This site on a DUF4286 family protein from Alphaproteobacteria posed a mixed chemical problem: a nanobody had to cover aromatic side chains while satisfying the charged groups and exposed backbone between them, across helices, strands and a long loop. All structures and outcomes here were computed, and none was checked by experiment.

Target sequence: MIHMVMVDIAPEQEAAFNEWYENVHIPEILACPGWRAATRRLVDEGGPKYAALYEIDGPEVYDTPEFNAIKGFGPFTAFVTNFRRIRLKPIPGRPGDWVVAS

Starting nanobody: QVQLVESGGGLVQPGGSLRLSCVASGFTFPDSDEIVDGWFRQAPGKEREGLSRIDVRDPSYTSYSDSVKGRFTISRDNAKNTVYLQMNSLKPEDTAVYYCARIIFSMRAPEPIEYWGQGTQVTVSS

A model of the two together, with the target as the first chain:
Amino acid sequence: MIHMVMVDIAPEQEAAFNEWYENVHIPEILACPGWRAATRRLVDEGGPKYAALYEIDGPEVYDTPEFNAIKGFGPFTAFVTNFRRIRLKPIPGRPGDWVVAS
Amino acid sequence: QVQLVESGGGLVQPGGSLRLSCVASGFTFPDSDEIVDGWFRQAPGKEREGLSRIDVRDPSYTSYSDSVKGRFTISRDNAKNTVYLQMNSLKPEDTAVYYCARIIFSMRAPEPIEYWGQGTQVTVSS
Repeated sequence: MIHMVMVDIAPEQEAAFNEWYENVHIPEILACPGWRAATRRLVDEGGPKYAALYEIDGPEVYDTPEFNAIKGFGPFTAFVTNFRRIRLKPIPGRPGDWVVAS
Repeated sequence: QVQLVESGGGLVQPGGSLRLSCVASGFTFPDSDEIVDGWFRQAPGKEREGLSRIDVRDPSYTSYSDSVKGRFTISRDNAKNTVYLQMNSLKPEDTAVYYCARIIFSMRAPEPIEYWGQGTQVTVSS
């Protein structure tokens, strides 16, 4: 299952937010049970500007003590706007793997 | 149930000051939710404008729009569950209905959950 969070960030905080996200936020989330992998992308068109994508075991990962001890966006909470959370699950009966060019 | 109540609006001369208050009641949150209190305003014929935000769990973290930075100050009294907006050096263009809002970033919702007060009128006129 993929957990995706998209946000905008106040321009004056952007560099610090990206540093904190990569060096603090992602590592502490990946230490939680059921959070398997993460990547961040700049959204090319449409926005919100940043997307964080995680591979998770399922929605039960939100209910662990480890995850609930994390303060979401930490010191950047007042600077975050346009929050969206999207979950993607496999299509029933279909592989979820990348189809690669031969 | 959940409620936000603004007070402190009124008529003031240009260059004057006002302090708005917003009392929140009836809210409960999971520890993982992010909670932001904010002040917004809407003048007649204009879209609603965000002015300032404060992190409810750590009120030392604040943000301001360029239109009010240096003139307005947001603060929060956690014991009273009240957010304040100190407005200094008021101008006629600050005339609007002012709203407080509570914005919750929940892992269970695809979008933020927003709660709004009813608003308080601020009029800056000579």

Numbering is sequential along each chain and follows no antibody scheme. Each variant was made from the current lead, the best binder up to that point.

## Variant 1

P112Y replaced a CDR3 proline that rested against target Phe83. The variant was predicted to bind far less tightly than the starting design. It could not be placed reliably on the target, so crowding by the tyrosine ring was only a possible explanation.

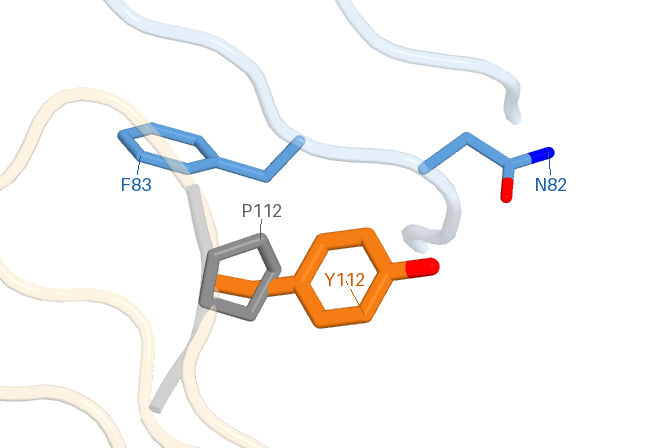
P112Y, with the old side chain gray, the new one orange, and target Asn82 and Phe83 blue. Dashes in these pictures mark polar contacts in a single prediction; some don't hold up in repeat predictions, and the text doesn't count them.

## Variant 2

M107N changed a CDR3 methionine that touched target His3 and Phe67 and hydrogen-bonded through its backbone to Arg85. Compared with the current lead, predicted affinity was essentially unchanged. Asparagine kept those contacts, reached target Tyr62 and hydrogen-bonded to His3, perhaps offsetting the lost hydrophobic surface. Methionine stayed.

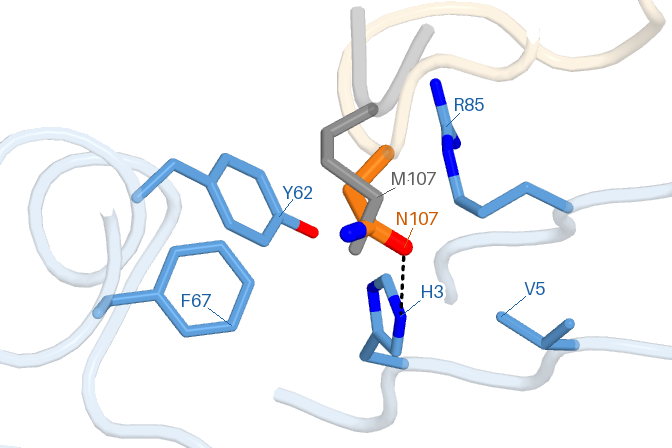
M107N with target His3, Tyr62, Phe67 and Arg85.

## Variant 3

E34D shortened a CDR1 glutamate that hydrogen-bonded to target Thr77 and the Gly72 backbone. This improved predicted affinity and was carried forward. Aspartate still touched both residues but bonded to the target's Phe73 backbone, while binder Phe105 gained contact with target Val80. The shorter side chain may have let the target loop sit closer.

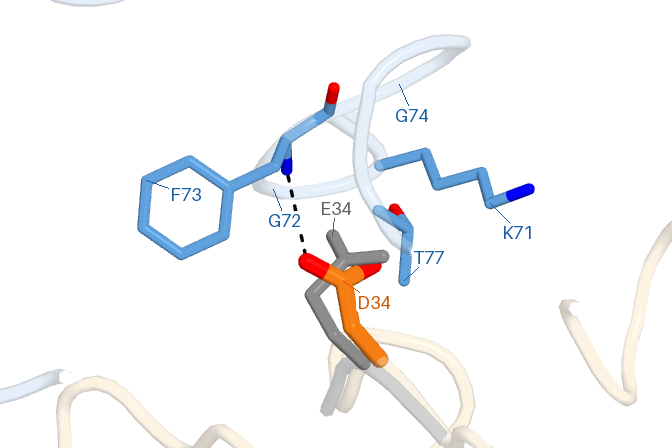
E34D with target Gly72, Phe73 and Thr77.

## Variant 4

R53I in CDR2 came with S106L in CDR3. In the current lead, the arginine grazed target Ala78 and Thr81, and the serine grazed Phe83. The pair was expected to lower affinity sharply. No dependable binding arrangement emerged, and the two effects could not be separated.

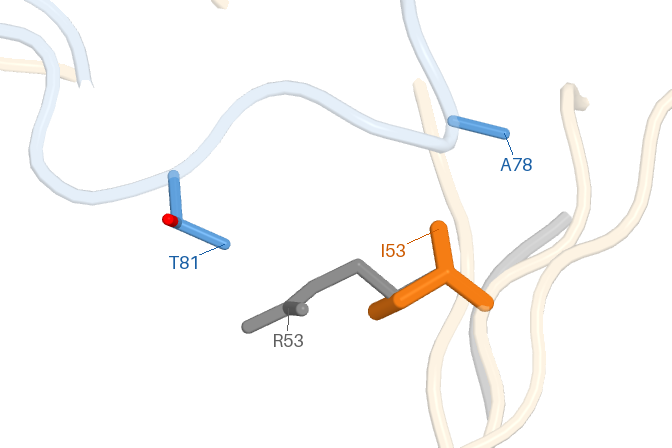
R53I with target Ala78 and Thr81.

## Variant 5

R108Q replaced a CDR3 arginine that formed a salt bridge with target Asp63 and hydrogen bonds to Tyr62, Asn68 and Arg85. Introducing it lowered predicted affinity. Only the bond from its backbone to Arg85 survived, suggesting that arginine's charge and reach mattered.

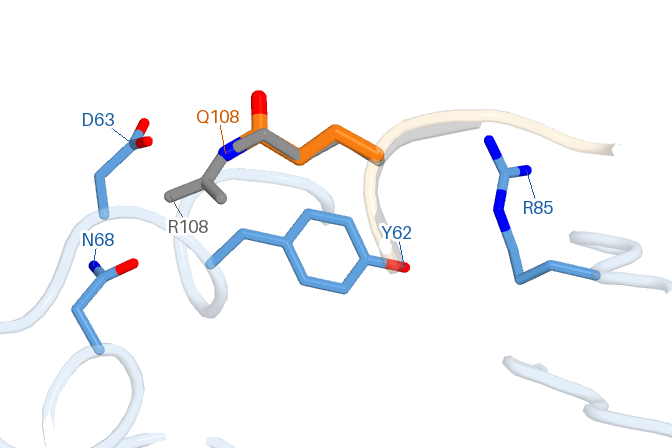
R108Q with target Tyr62, Asp63, Asn68 and Arg85.

## Variant 6

D34L and S106M replaced the aspartate bonded to the target's Phe73 backbone and the serine beside Phe83. Computed affinity stood far below that of the current lead. Leucine touched the loop but could not supply that hydrogen bond. Binder Phe105 and Met107 lost contacts, although binder Asp31 gained a salt bridge to target Lys71. Either substitution could have been responsible.

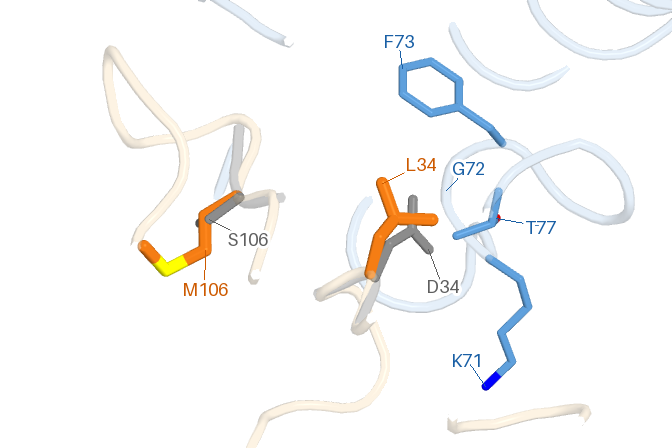
D34L and S106M with target Lys71, Gly72, Phe73 and Thr77.

## Variant 7

D58E lengthened a CDR2 aspartate that had no persistent target contact. The variant was modelled to bind about as tightly as the current lead and was not kept. Glutamate likewise found no steady partner, consistent with a peripheral position.

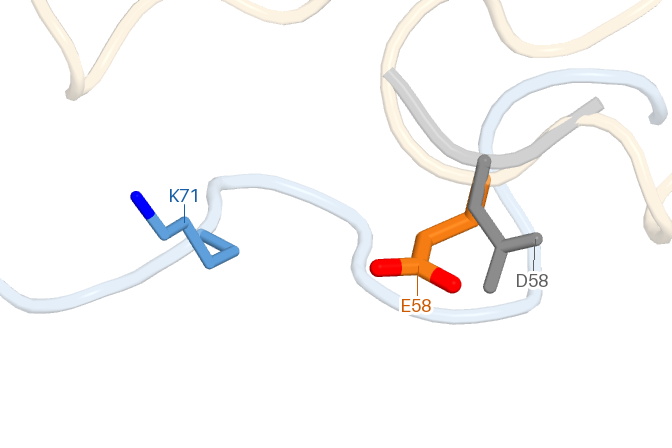
D58E with target Lys71.

## Variant 8

P112A replaced the CDR3 proline against target Phe83. Relative to the current lead, this binder showed a predicted gain in affinity and took its place. Alanine kept the contact, while binder Met107 exchanged target Phe73 for Tyr62. Given the tyrosine result, a small residue may have let CDR3 settle more comfortably.

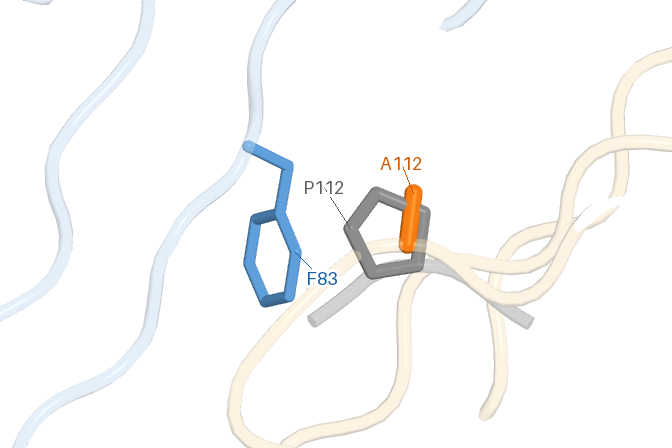
P112A with target Phe83.

## Variant 9

Y61T removed a CDR2 ring lying on target Pro75, and S106F enlarged the serine near target Phe83. Together they greatly weakened predicted affinity. Threonine only skimmed Pro75, phenylalanine gained no packing, and binder Met107 lost target His3. Lost coverage, added bulk or both may have contributed.

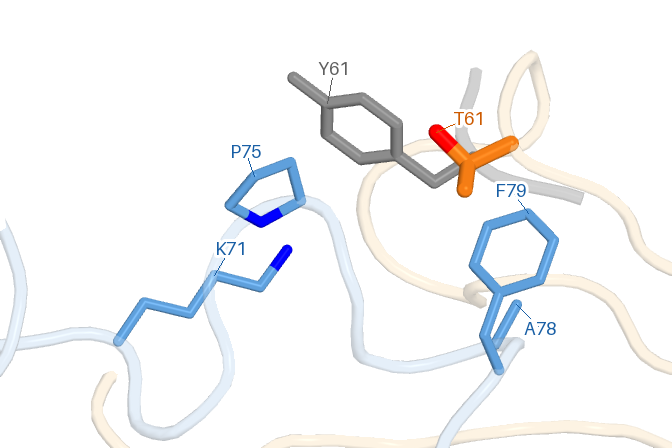
Y61T with target Pro75, Ala78 and Phe79.

## Variant 10

S106Y changed only the serine that brushed target Phe83. It was expected to lower affinity substantially. Tyrosine hardly engaged the target, while neighbouring binder Met107 shifted from target Tyr62 to Phe73. Bulk here probably disturbed the shape of CDR3.

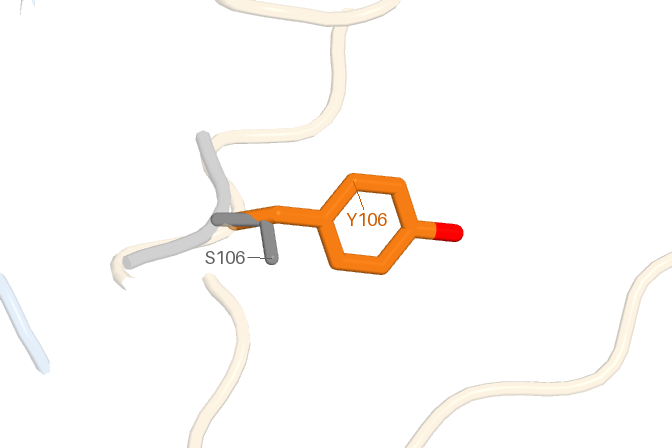
S106Y, with no target residue near enough to draw.

## Variant 11

V36I in CDR1 and D55E in CDR2 enlarged residues that both touched target Thr77. Introducing them lowered predicted affinity steeply. Both new side chains still touched Thr77, so the contacts did not explain the loss.

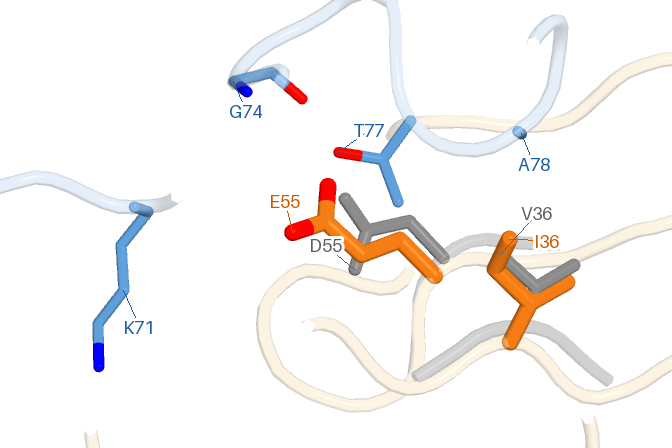
V36I and D55E with target Lys71, Gly74, Thr77 and Ala78.

## Variant 12

V36F put a ring in place of the valine against target Thr77. Modelled affinity fell far below that of the current lead. Phenylalanine kept that contact, but binder Asp55 lost it and binder Ala112 left target Phe83. The ring may have wedged the surfaces apart.

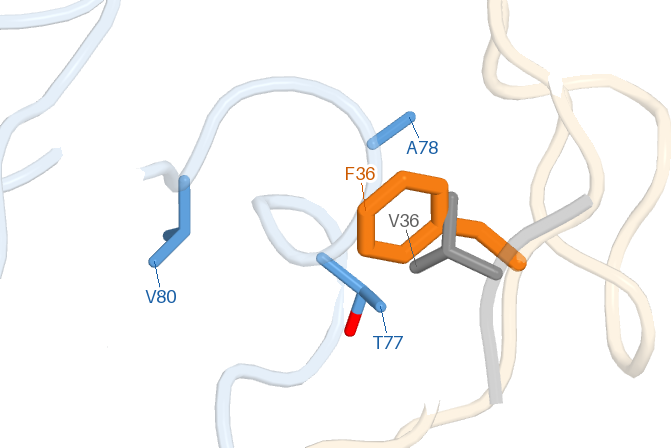
V36F with target Thr77, Ala78 and Val80.

## Variant 13

F105N and S106V changed adjacent CDR3 residues. The phenylalanine lay against target Phe73, Thr77, Val80 and Phe83, while the serine only brushed Phe83. The complex was predicted to be far less tight than the current lead's. Asparagine lost Thr77 and Val80, and binder Met107 lost target His3 and Tyr62. Reduced hydrophobic packing was a plausible cause, but valine could also have contributed.

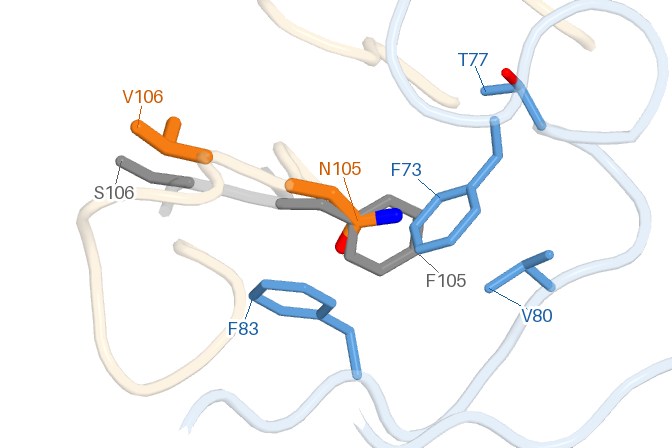
F105N and S106V with target Phe73, Thr77, Val80 and Phe83.

## Variant 14

R53F replaced the CDR2 arginine, which in the current lead touched target Ala78 and hydrogen-bonded to the Val80 backbone. The binder showed a large loss of predicted affinity. Phenylalanine retained Ala78 but could not donate the hydrogen bond, a likely part of the cost.

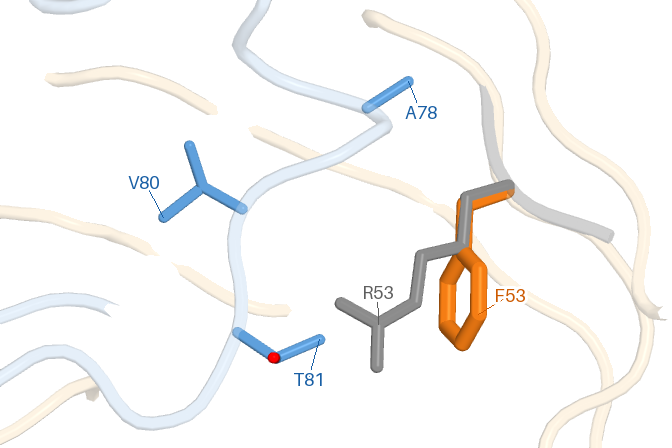
R53F with target Ala78, Val80 and Thr81.

## Variant 15

P110Q and E111V changed a CDR3 proline paired backbone to backbone with target Arg85 and a glutamate that grazed target Phe83. They left predicted affinity much as it was and were not kept. Both contacts persisted, probably because neither depended much on the side chain.

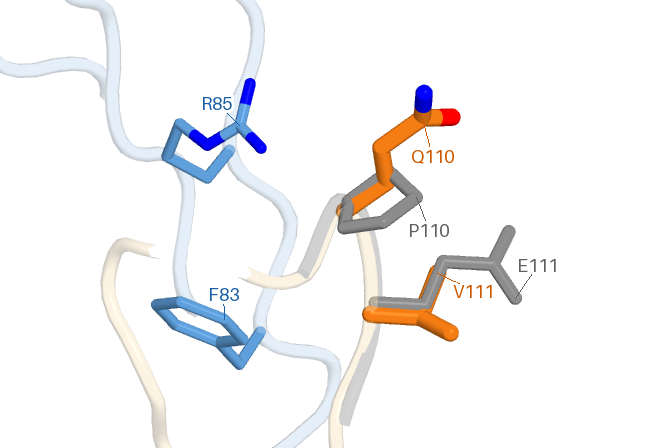
P110Q and E111V with target Phe83 and Arg85.

## Variant 16

Y61I and M107I replaced the tyrosine on target Pro75 and the methionine then among target His3, Val5, Tyr62, Phe67 and Phe83. The pair was expected to raise affinity and was carried forward. Binder Ile61 kept Pro75, and binder Ile107 kept His3, Tyr62 and Phe67. Binder Asp55 traded packing for a hydrogen bond to target Thr77. Compact hydrophobic side chains may have fitted better, but neither substitution was tested alone.

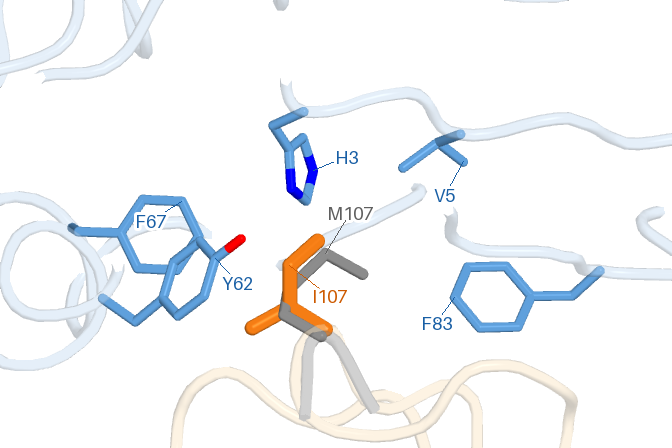
M107I with target His3, Val5, Tyr62, Phe67 and Phe83.

## Variant 17

R53Q replaced the arginine that touched target Ala78 and bonded to the Val80 backbone. Introducing it greatly lowered predicted affinity. Glutamine bonded instead to the target backbone at Gly74, Thr77 and Ala78, and binder Asp55 lost its bond to Thr77. The new bonds apparently could not make up for arginine's reach or charge.

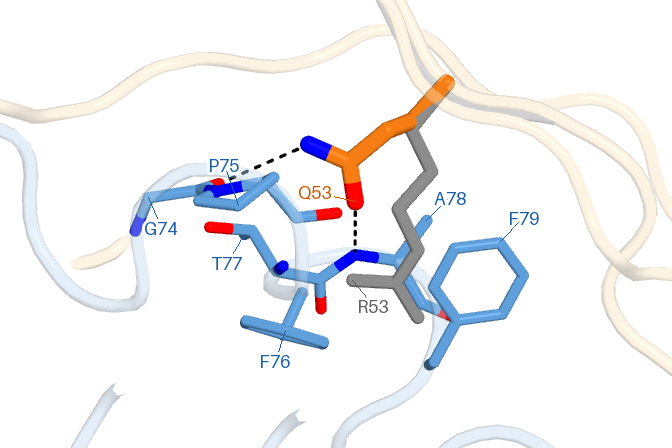
R53Q, with the old binder overlaid on the new pose, near target Gly74, Pro75, Thr77 and Ala78.

## Variant 18

F105Y added a hydroxyl to the ring lying against target Phe73, Val80 and Phe83. Computed affinity stood about level with that of the current lead, which was retained. Tyrosine kept the packing and bonded to the Val80 backbone, but binder Ala112 lost target Phe83, perhaps cancelling any benefit.

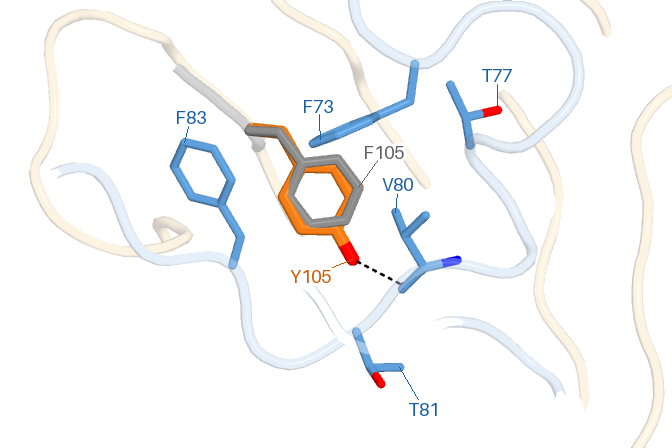
F105Y with target Phe73, Val80 and Phe83.

## The resulting design

The best design was variant 16, which carried E34D, Y61I, M107I and P112A. It was predicted to bind far better than the starting nanobody, with a confidently modelled interface.

Final sequence: QVQLVESGGGLVQPGGSLRLSCVASGFTFPDSDDIVDGWFRQAPGKEREGLSRIDVRDPSITSYSDSVKGRFTISRDNAKNTVYLQMNSLKPEDTAVYYCARIIFSIRAPEAIEYWGQGTQVTVSS

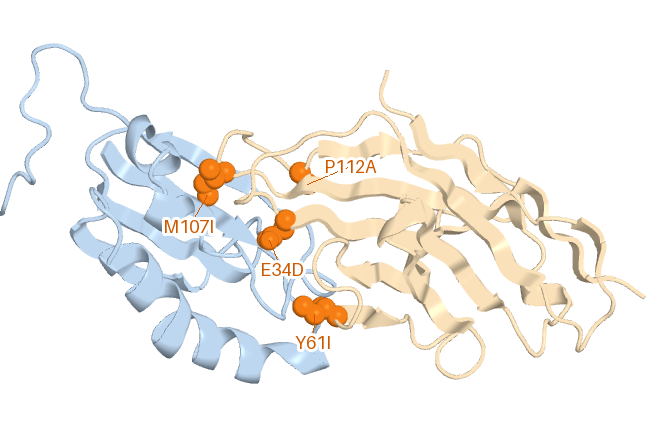
The final complex, with the target pale blue, the binder pale orange and the substituted side chains as orange spheres.

## What the predictions favored

In CDR3, the predictions favored an aromatic ring at 105 against target Phe73, Val80 and Phe83, arginine at 108 opposite target Asp63, and small residues at 106 and 112. Every variant that enlarged binder Ser106 fared far worse, although only tyrosine was tested alone. Binder position 107 accepted methionine, asparagine or isoleucine and, like 108 and 110, held target Arg85 through its backbone.

Along the target loop, the favored binder residues were aspartate at 34 and arginine at 53, both bonding to target backbone, with Val36 and Asp55 beside target Thr77 and a hydrophobic residue at 61 over target Pro75. Binder positions 58, 110 and 111 tolerated the substitutions tried. The changes to avoid were replacing either arginine and placing large rings at 36, 106 or 112.